Side-chain replacements in an antibody against an ArnR1-like winged helix-turn-helix protein

The target was an ArnR1-like winged helix-turn-helix domain-containing protein from Myxococcota: MNGFADTQALPLLRLIVELRDADIPSNAVYLAAVSEYDHDAIDACLALLEAEQLICWSARGEQWTPTLRGLAIALNLPSFELGKPSFASSSSVKVA

The starting Fv had a heavy chain (HC) and a light chain (LC), each numbered sequentially: VH: QVQLQHSGGGLEQPGGSLRISCAASGFTSNIPATSWVRQAPGKGLQWVSTIFTPVNKIHYADSVRGRFTVSRDTSKNMVYLQMNSLRVEDTALYYCVKGNPALDFWGQGTLVTVSS VL: DIQMTQSPATLSVSPGETVTLSCRASQSIRDLLAWYRHKAGQAPMILVSGASTRASGAPARFSGSGYGTEFTLTITSLQSEDFAVYYCLQYYSKVKTFGQGTKVEVK

The predicted pose of the binder on its target:
């Protein structure tokens, strides 16, 4: 699981939370359009975040939404300067 | 009743500058992208740029990169296209379009003419 | 940039006919393709997005299909307002591109 903690998925989770707070639906096409990532990277990051139960798909809203666990992890991340999440892995980000 | 109201436009000389604008009304606040699309006389549609909100990510067509700048005024629900170093080939009807991921809601356009 | 090539360039048909328009991408765009009808003197109207999803307000006679590089728009039972220019748009890339257009005109 260290790939999740030091890869592109945590910045994407924080973006999903930001869009939720702004009442903007998070879907793969929008996330690819506004991020540094291409579509394949977005799909891989979304699959990882879903597998870690940090986001879930809302069929009604046709969007990804953060879970309570996802929100907790996103709030522990440093505020972004562009392009560089930097943090050490911790047990608080591991699935029990 | 969704509306996209254009303003600005007109005649400029090559090398000149012009700003056109688009005011949105009647939308929910859920459309997080505004695009500019143009059509030169006798030609097809050409995408110019898109601004994504709230993140303010902007993409430009290569033909306008470095000459055109998109900006917005959130308090007025306005999007602007600043066109610098104008060329004759920039002559076109310019549409403001709201939509994501495709281009859904189109204004009626404003004409920009660049000639010496 | 991803080039979008439409065919035919011009199509001469009678009202009530069924037509199929083609759009080809220079590389895969998955299903991130939209179709527009553009009547002279009016703003373009979206007909289809996601290659096959009919847009709200688009008449049921429009249907799209395709994935990857090859896409079609089918118009059943052409109406008078359907004699217009049709454009495809790829929105896969951060740089969007339209095809050159297909003009559908009355025979």
């Amino acid at each position: 699981m260290n790939g999740f903690a030091d890869t592109q998925a945590l910045p994407l989770l924080r973006l999903i939370v930001e869009l939720r707070d702004a009442d903007i639906p998070s879907n793969a096409v929008y996330l690819a359009a506004v991020s540094e990532y291409d579509h394949d990277a977005i799909d891989a990051c979304l699959a990882l975040l879903e597998a870690e139960q940090l986001i879930c798909w809302s069929a009604r809203g046709e969007q990804w939404t953060p879970t309570l666990r996802g929100l907790a992890i996103a709030l522990n991340l440093p505020s972004f300067e562009l392009g560089k999440p930097s943090f050490a892995s911790s047990s608080s980000v591991k699935v029990a | 009743q969704v509306q996209l109201q254009h303003s600005g436009g007109g005649l400029e000389q090559p090398g000149g500058s012009l700003r056109i604008s688009c005011a949105a009304s009647g939308f929910t606040s859920n459309i997080p992208a505004t695009s500019w699309v143009r059509q030169a006389p006798g030609k097809g549609l050409q995408w110019v740029s898109t601004i994504f909100t709230p993140v303010n990510k902007i993409h430009y067509a290569d033909s306008v990169r470095g000459r055109f700048t998109v900006s917005r005024d959130t308090s007025k629900n306005m999007v602007y296209l600043q066109m610098n170093s104008l060329r004759v080939e920039d002559t076109a009807l310019y549409y403001c379009v709201k939509g994501n991921p495709a281009l859904d809601f189109w204004g009626q356009g404003t004409l920009v003419t660049v000639s010496s | 940039d991803i080039q979008m090539t439409q065919s035919p360039a011009t199509l001469s048909v009678s009202p009530g006919e069924t037509v199929t328009l083609s759009c080809r991408a220079s590389q895969s765009i998955r299903d991130l393709l939209a179709w527009y009808r553009h009547k002279a003197g009016q703003a373009p109207m979206i007909l289809v997005s996601g290659a096959s999803t009919r847009a709200s307000g688009a008449p049921a006679r429009f249907s799209g299909s395709g994935y990857g590089t090859e896409f079609t728009l089918t118009i059943t039972s052409l109406q008078s307002e359907d004699f217009a220019v049709y454009y495809c748009l790829q929105y896969y890339s951060k740089v969007k591109t339209f095809g050159q257009g297909t003009k559908v005109e009355v025979k």

All structures and outcomes described here came from computation, and none was measured.

The first candidate combined HC Pro32Arg with LC Arg30Met. The proline had rested against target Ile24 and Tyr30, while the arginine had touched target His39 and formed salt bridges with Asp40 and Asp43. The pair ranked far worse. No reliable complex emerged, so crowding of a nonpolar patch and loss of charge pairing were only possible causes.

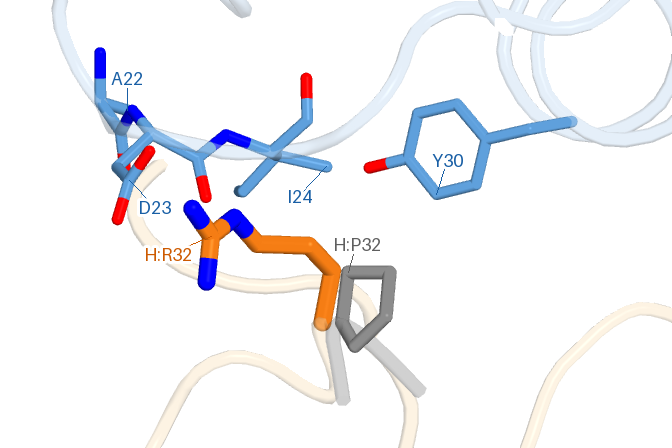
HC Pro32Arg, overlaid on the earlier pose near target Ile24 and Tyr30, with the old side chain gray, the new one orange and target residues blue. Throughout, dashed lines are the polar contacts of just the one model drawn; the discussion ignores those that don't recur across predictions.

LC Arg30Ser changed only the arginine facing target His39, Asp40 and Asp43. It was predicted to diminish binding. Serine found no lasting partner, and hydrogen bonds from LC Tyr92 to target His39 and from LC Lys94 to the target Tyr37 backbone disappeared. The salt bridges had probably helped steady the neighboring contacts.

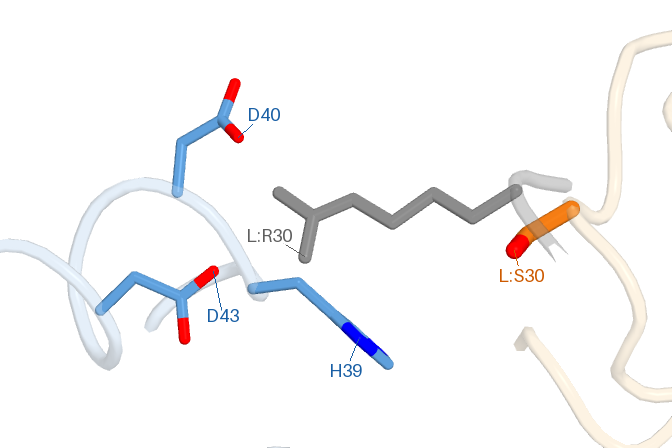
LC Arg30Ser beside target His39, Asp40 and Asp43.

HC Thr53Ile and LC Leu32Arg came next. The threonine's backbone had hydrogen-bonded to target Tyr30, and the leucine had touched target Val29. This candidate underperformed in silico. The backbone bond survived and the arginine paired with target Asp43, but the Val29 contact was lost, as was the bond from HC His59 to target Ala33. An added salt bridge apparently could not offset such losses.

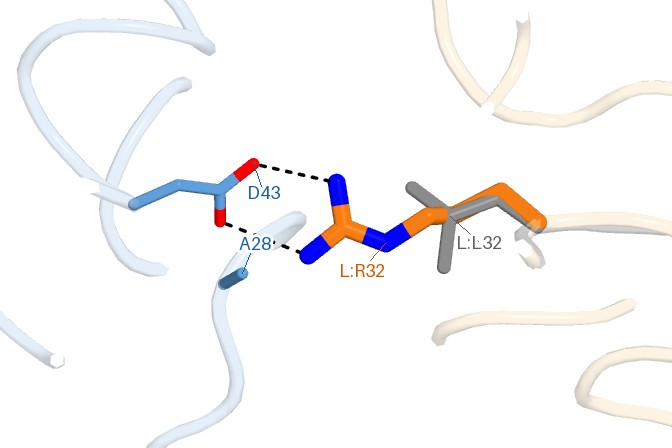
LC Leu32Arg near target Ala28 and Asp43, with the old binder overlaid on the new pose.

LC Tyr92Ile replaced a residue that lay against target His39 and bonded to it through its backbone. The variant was predicted to bind worse. Isoleucine kept the contact without the hydrogen bond, and LC Lys94 released the target backbone at Ala32 and Tyr37. A side chain branched so near the backbone may have distorted the loop.

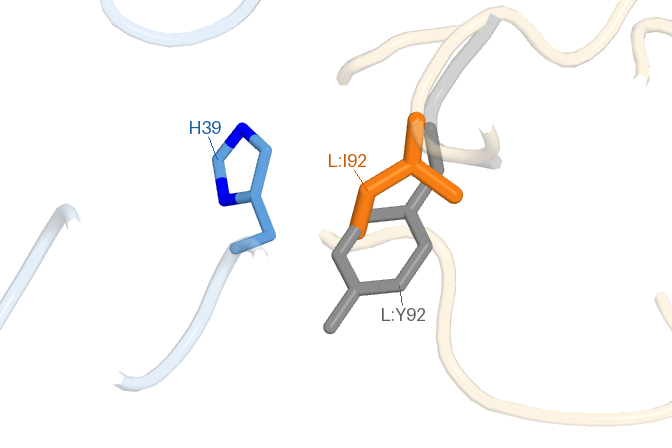
LC Tyr92Ile at target His39, with the old binder overlaid on the new pose.

HC Pro32His and LC Leu32Asp altered the proline on target Ile24 and Tyr30 and the leucine on target Val29. Together they were expected to hurt greatly. The antibody could not be placed with confidence. Adding polar groups at two nonpolar contacts may have been costly, but neither replacement could be blamed individually.

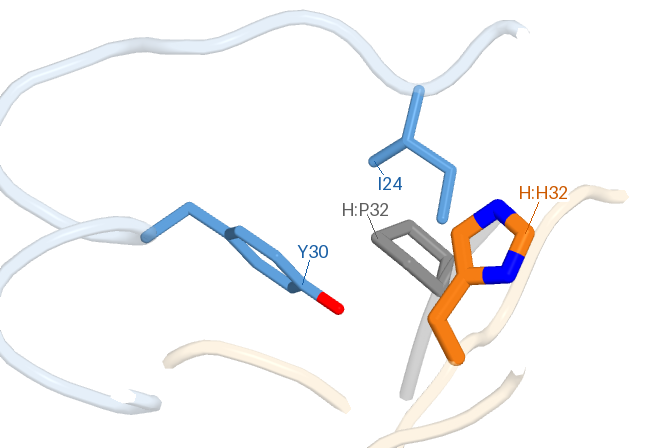
HC Pro32His beside target Ile24 and Tyr30.

HC Pro54Val exchanged a proline that touched target Ala22 and Ile24. It ranked about the same and was not kept. Valine also reached target Glu18 and Leu19, but HC Thr53 lost its backbone bond to target Tyr30, so gain and loss may have cancelled.

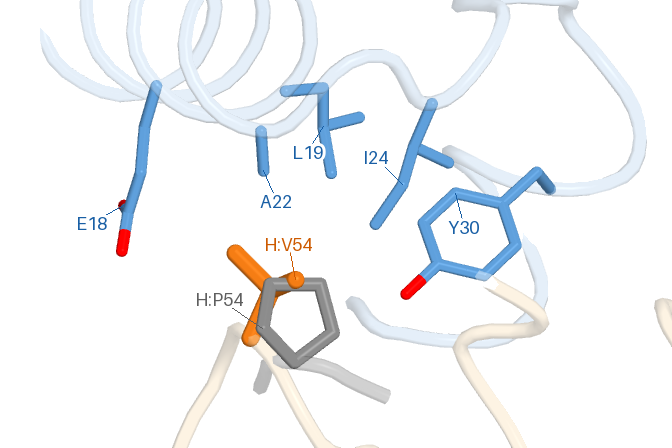
HC Pro54Val among target Glu18, Leu19, Ala22 and Ile24.

Next door, HC Val55Ser replaced a valine resting on target Val34. Predicted binding diminished. Serine only grazed Val34, and HC Pro54 left target Ala22, suggesting that this greasy surface needed a larger, less polar partner.

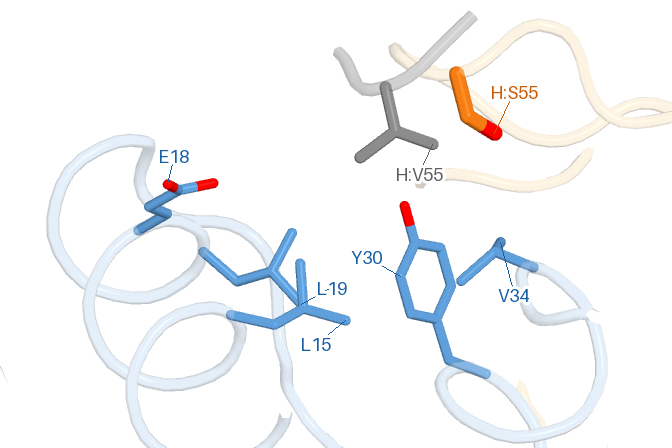
HC Val55Ser near target Leu19, Tyr30 and Val34.

Still on the starting design, HC Asn100Gly and LC Leu32Pro changed residues touching target Tyr30 and Val29, respectively. The candidate ranked better and became the running best. Proline retained the Val29 contact, glycine made no stable contact, and LC Arg30 drew away from target His39. These contacts did not explain the gain, although either replacement could have favored a more suitable loop shape.

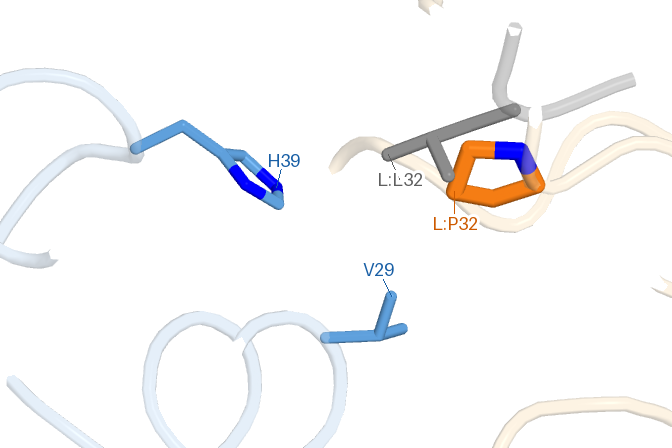
LC Leu32Pro beside target Val29 and His39.

HC Pro32Val, HC Pro54Lys and LC Tyr91Lys followed. In the running best, the first proline touched target Ile24 and Tyr30, the second target Glu18, Leu19, Ala22 and Ile24, and the tyrosine target Val29. The trio was predicted to bind worse. Valine preserved both contacts, and HC Lys54 touched target Ala22 and paired with Asp23. However, LC Lys91 scarcely reached target Val29, and HC Pro101 lost it altogether. Uncovering that valine was a plausible cause.

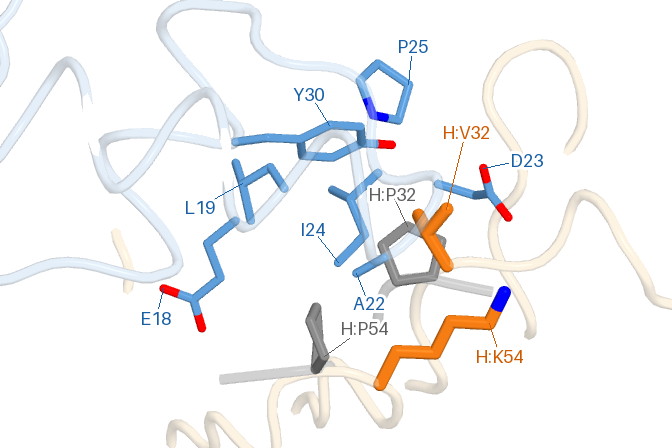
HC Pro54Lys and HC Pro32Val near target Ala22, Asp23, Ile24 and Tyr30.

HC Thr53Met, HC Val55Asn and LC Tyr92Ser replaced residues that engaged target Tyr30, Val34 and His39, respectively. They underperformed severely in silico, yielding no dependable model. Small polar side chains may have weakened packing on both antibody chains at once.

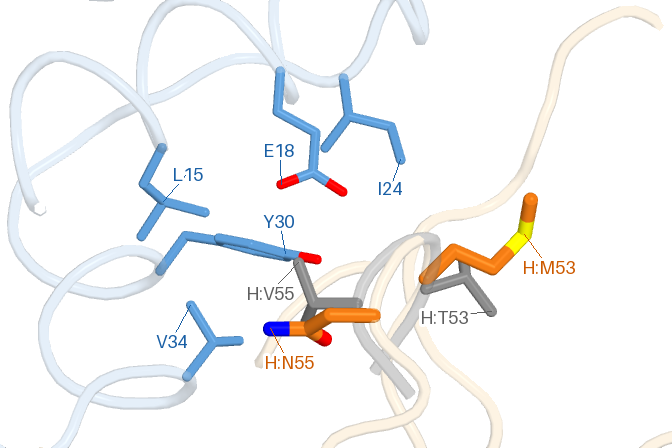
HC Val55Asn and HC Thr53Met, overlaid on the earlier pose near target Ile24, Tyr30 and Val34.

HC Pro54Lys was then tried alone, removing the proline that touched target Glu18, Leu19, Ala22 and Ile24. It was predicted to boost binding and was carried forward. Lysine touched only Ala22, and the pose shifted so that HC Val55 moved from target Val34 onto Glu18, Leu19 and Ile24. This repacking seemingly outweighed the loss of the HC Thr53 bond to target Tyr30 and the LC Arg30 bridge to target Asp40. The earlier setback involving this lysine therefore probably arose from its companion replacements.

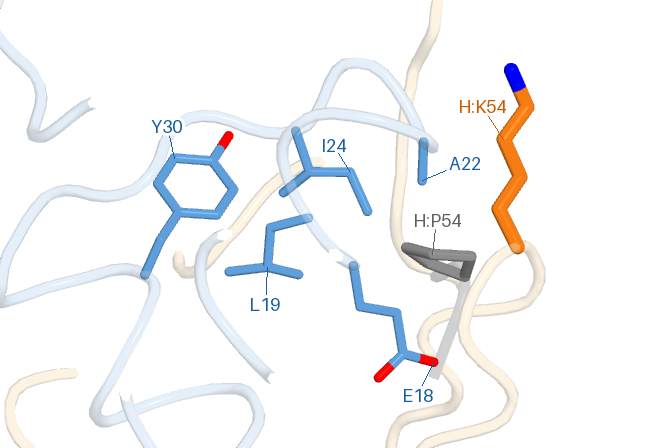
HC Pro54Lys among target Glu18, Leu19, Ala22 and Ile24.

LC Arg30Thr and LC Tyr92His changed the arginine bridging to target Asp43 and the tyrosine on target His39. Predicted binding was essentially unchanged, and the running best stood. Threonine had no steady partner, whereas histidine kept the tyrosine's interactions and added a hydrogen bond to His39. That bond, with a new one between the backbones of LC Lys94 and target Ala32, may have compensated for the salt bridge.

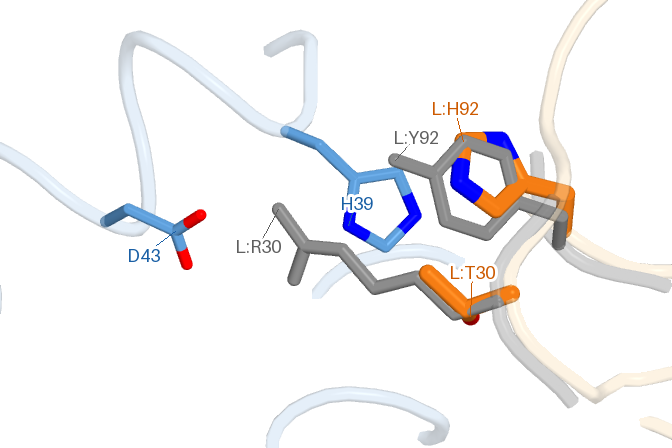
LC Tyr92His and LC Arg30Thr beside target His39 and Asp43.

Another candidate carried HC Asn30Arg, HC Lys57Ile and LC Lys96Ser. The asparagine had bonded to the target Asp23 backbone, HC Lys57 had touched target Val34, and LC Lys96 had lacked a regular partner. It ranked level with the running best and was set aside. Arginine lay against Asp23, and isoleucine against target Val34 and Leu82. Such gains were perhaps balanced by HC Val55 leaving target Glu18 and Leu19 and HC His59 losing its bond to target Val34.

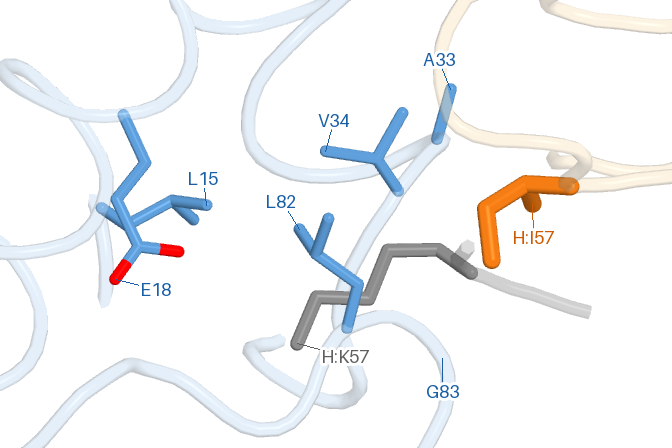
HC Lys57Ile near target Ala33, Val34 and Leu82.

LC Pro32Asp, LC Val95Pro and LC Lys96His were introduced together. Of the old residues, only the proline had consistently touched the target, at Val29. This candidate outperformed the running best in silico and succeeded it. Aspartate merely brushed target Val29 and His39, and the other two made no lasting contact. Nearby, LC Lys94 traded its salt bridge with target Glu36 for hydrogen bonds to the target backbone at Ala32, Ala33 and Ser35. The benefit was probably indirect, through a loop that aimed this lysine better, though no single replacement could be credited.

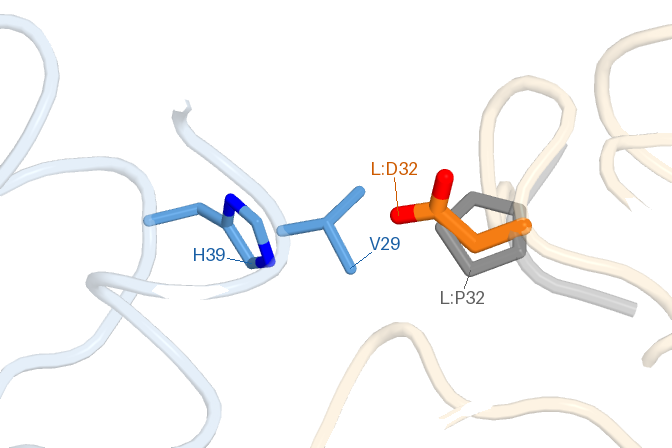
LC Pro32Asp beside target Val29 and His39.

HC His59Tyr, HC Pro101Lys and LC Lys94Gln changed the histidine bonded to the target backbone at Ala33 and Val34, the proline covering target Val29, Tyr30 and Ala33, and the lysine just described. The combination was predicted to bind far worse. Without a credible complex the cause remained uncertain, but all three old residues had converged on one short stretch of the target.

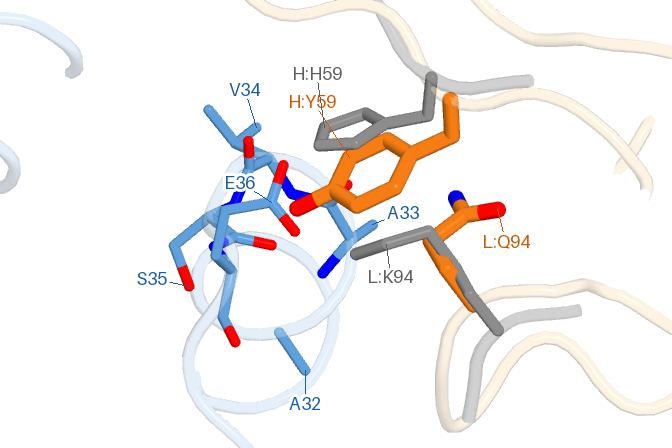
HC His59Tyr and LC Lys94Gln, overlaid on the earlier pose along target Ala32 to Glu36.

The best design overall carried HC Pro54Lys, HC Asn100Gly, LC Leu32Asp, LC Val95Pro and LC Lys96His. It ranked far better than the start and had a confidently modelled interface. Its sequence was: VH: QVQLQHSGGGLEQPGGSLRISCAASGFTSNIPATSWVRQAPGKGLQWVSTIFTKVNKIHYADSVRGRFTVSRDTSKNMVYLQMNSLRVEDTALYYCVKGGPALDFWGQGTLVTVSS VL: DIQMTQSPATLSVSPGETVTLSCRASQSIRDDLAWYRHKAGQAPMILVSGASTRASGAPARFSGSGYGTEFTLTITSLQSEDFAVYYCLQYYSKPHTFGQGTKVEVK

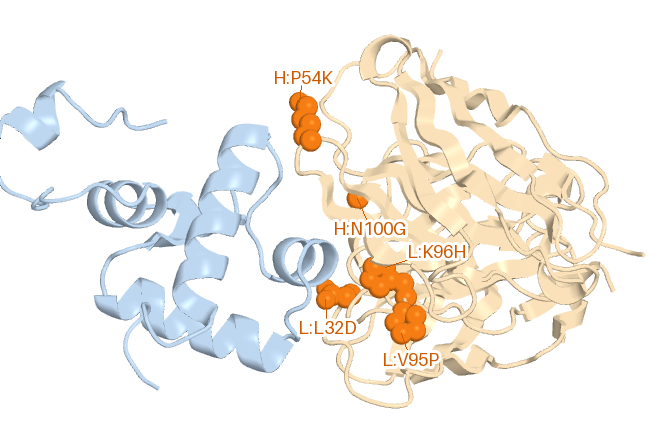
The final complex, with the target pale blue, the antibody pale orange and side chains differing from the start as orange spheres.

The predictions favored nonpolar cover for the target's exposed hydrophobic residues: HC Pro32 on target Ile24 and Tyr30, HC Phe52 and HC Pro101 around target Tyr30 and Ala33, HC Val55 on target Leu19 and Ile24, and LC Tyr91 on target Val29. They also favored hydrogen bonds to the target backbone from HC Asn30, HC His59 and LC Lys94, an aromatic ring at LC position 92 against target His39, and lysine at HC position 54. LC Arg30 suited target Asp43, and its removal was tolerated only alongside LC Tyr92His. The predictions argued against serine at HC position 55, isoleucine at LC position 92, and combinations that put large polar or charged side chains at HC positions 32 or 101 or LC position 91.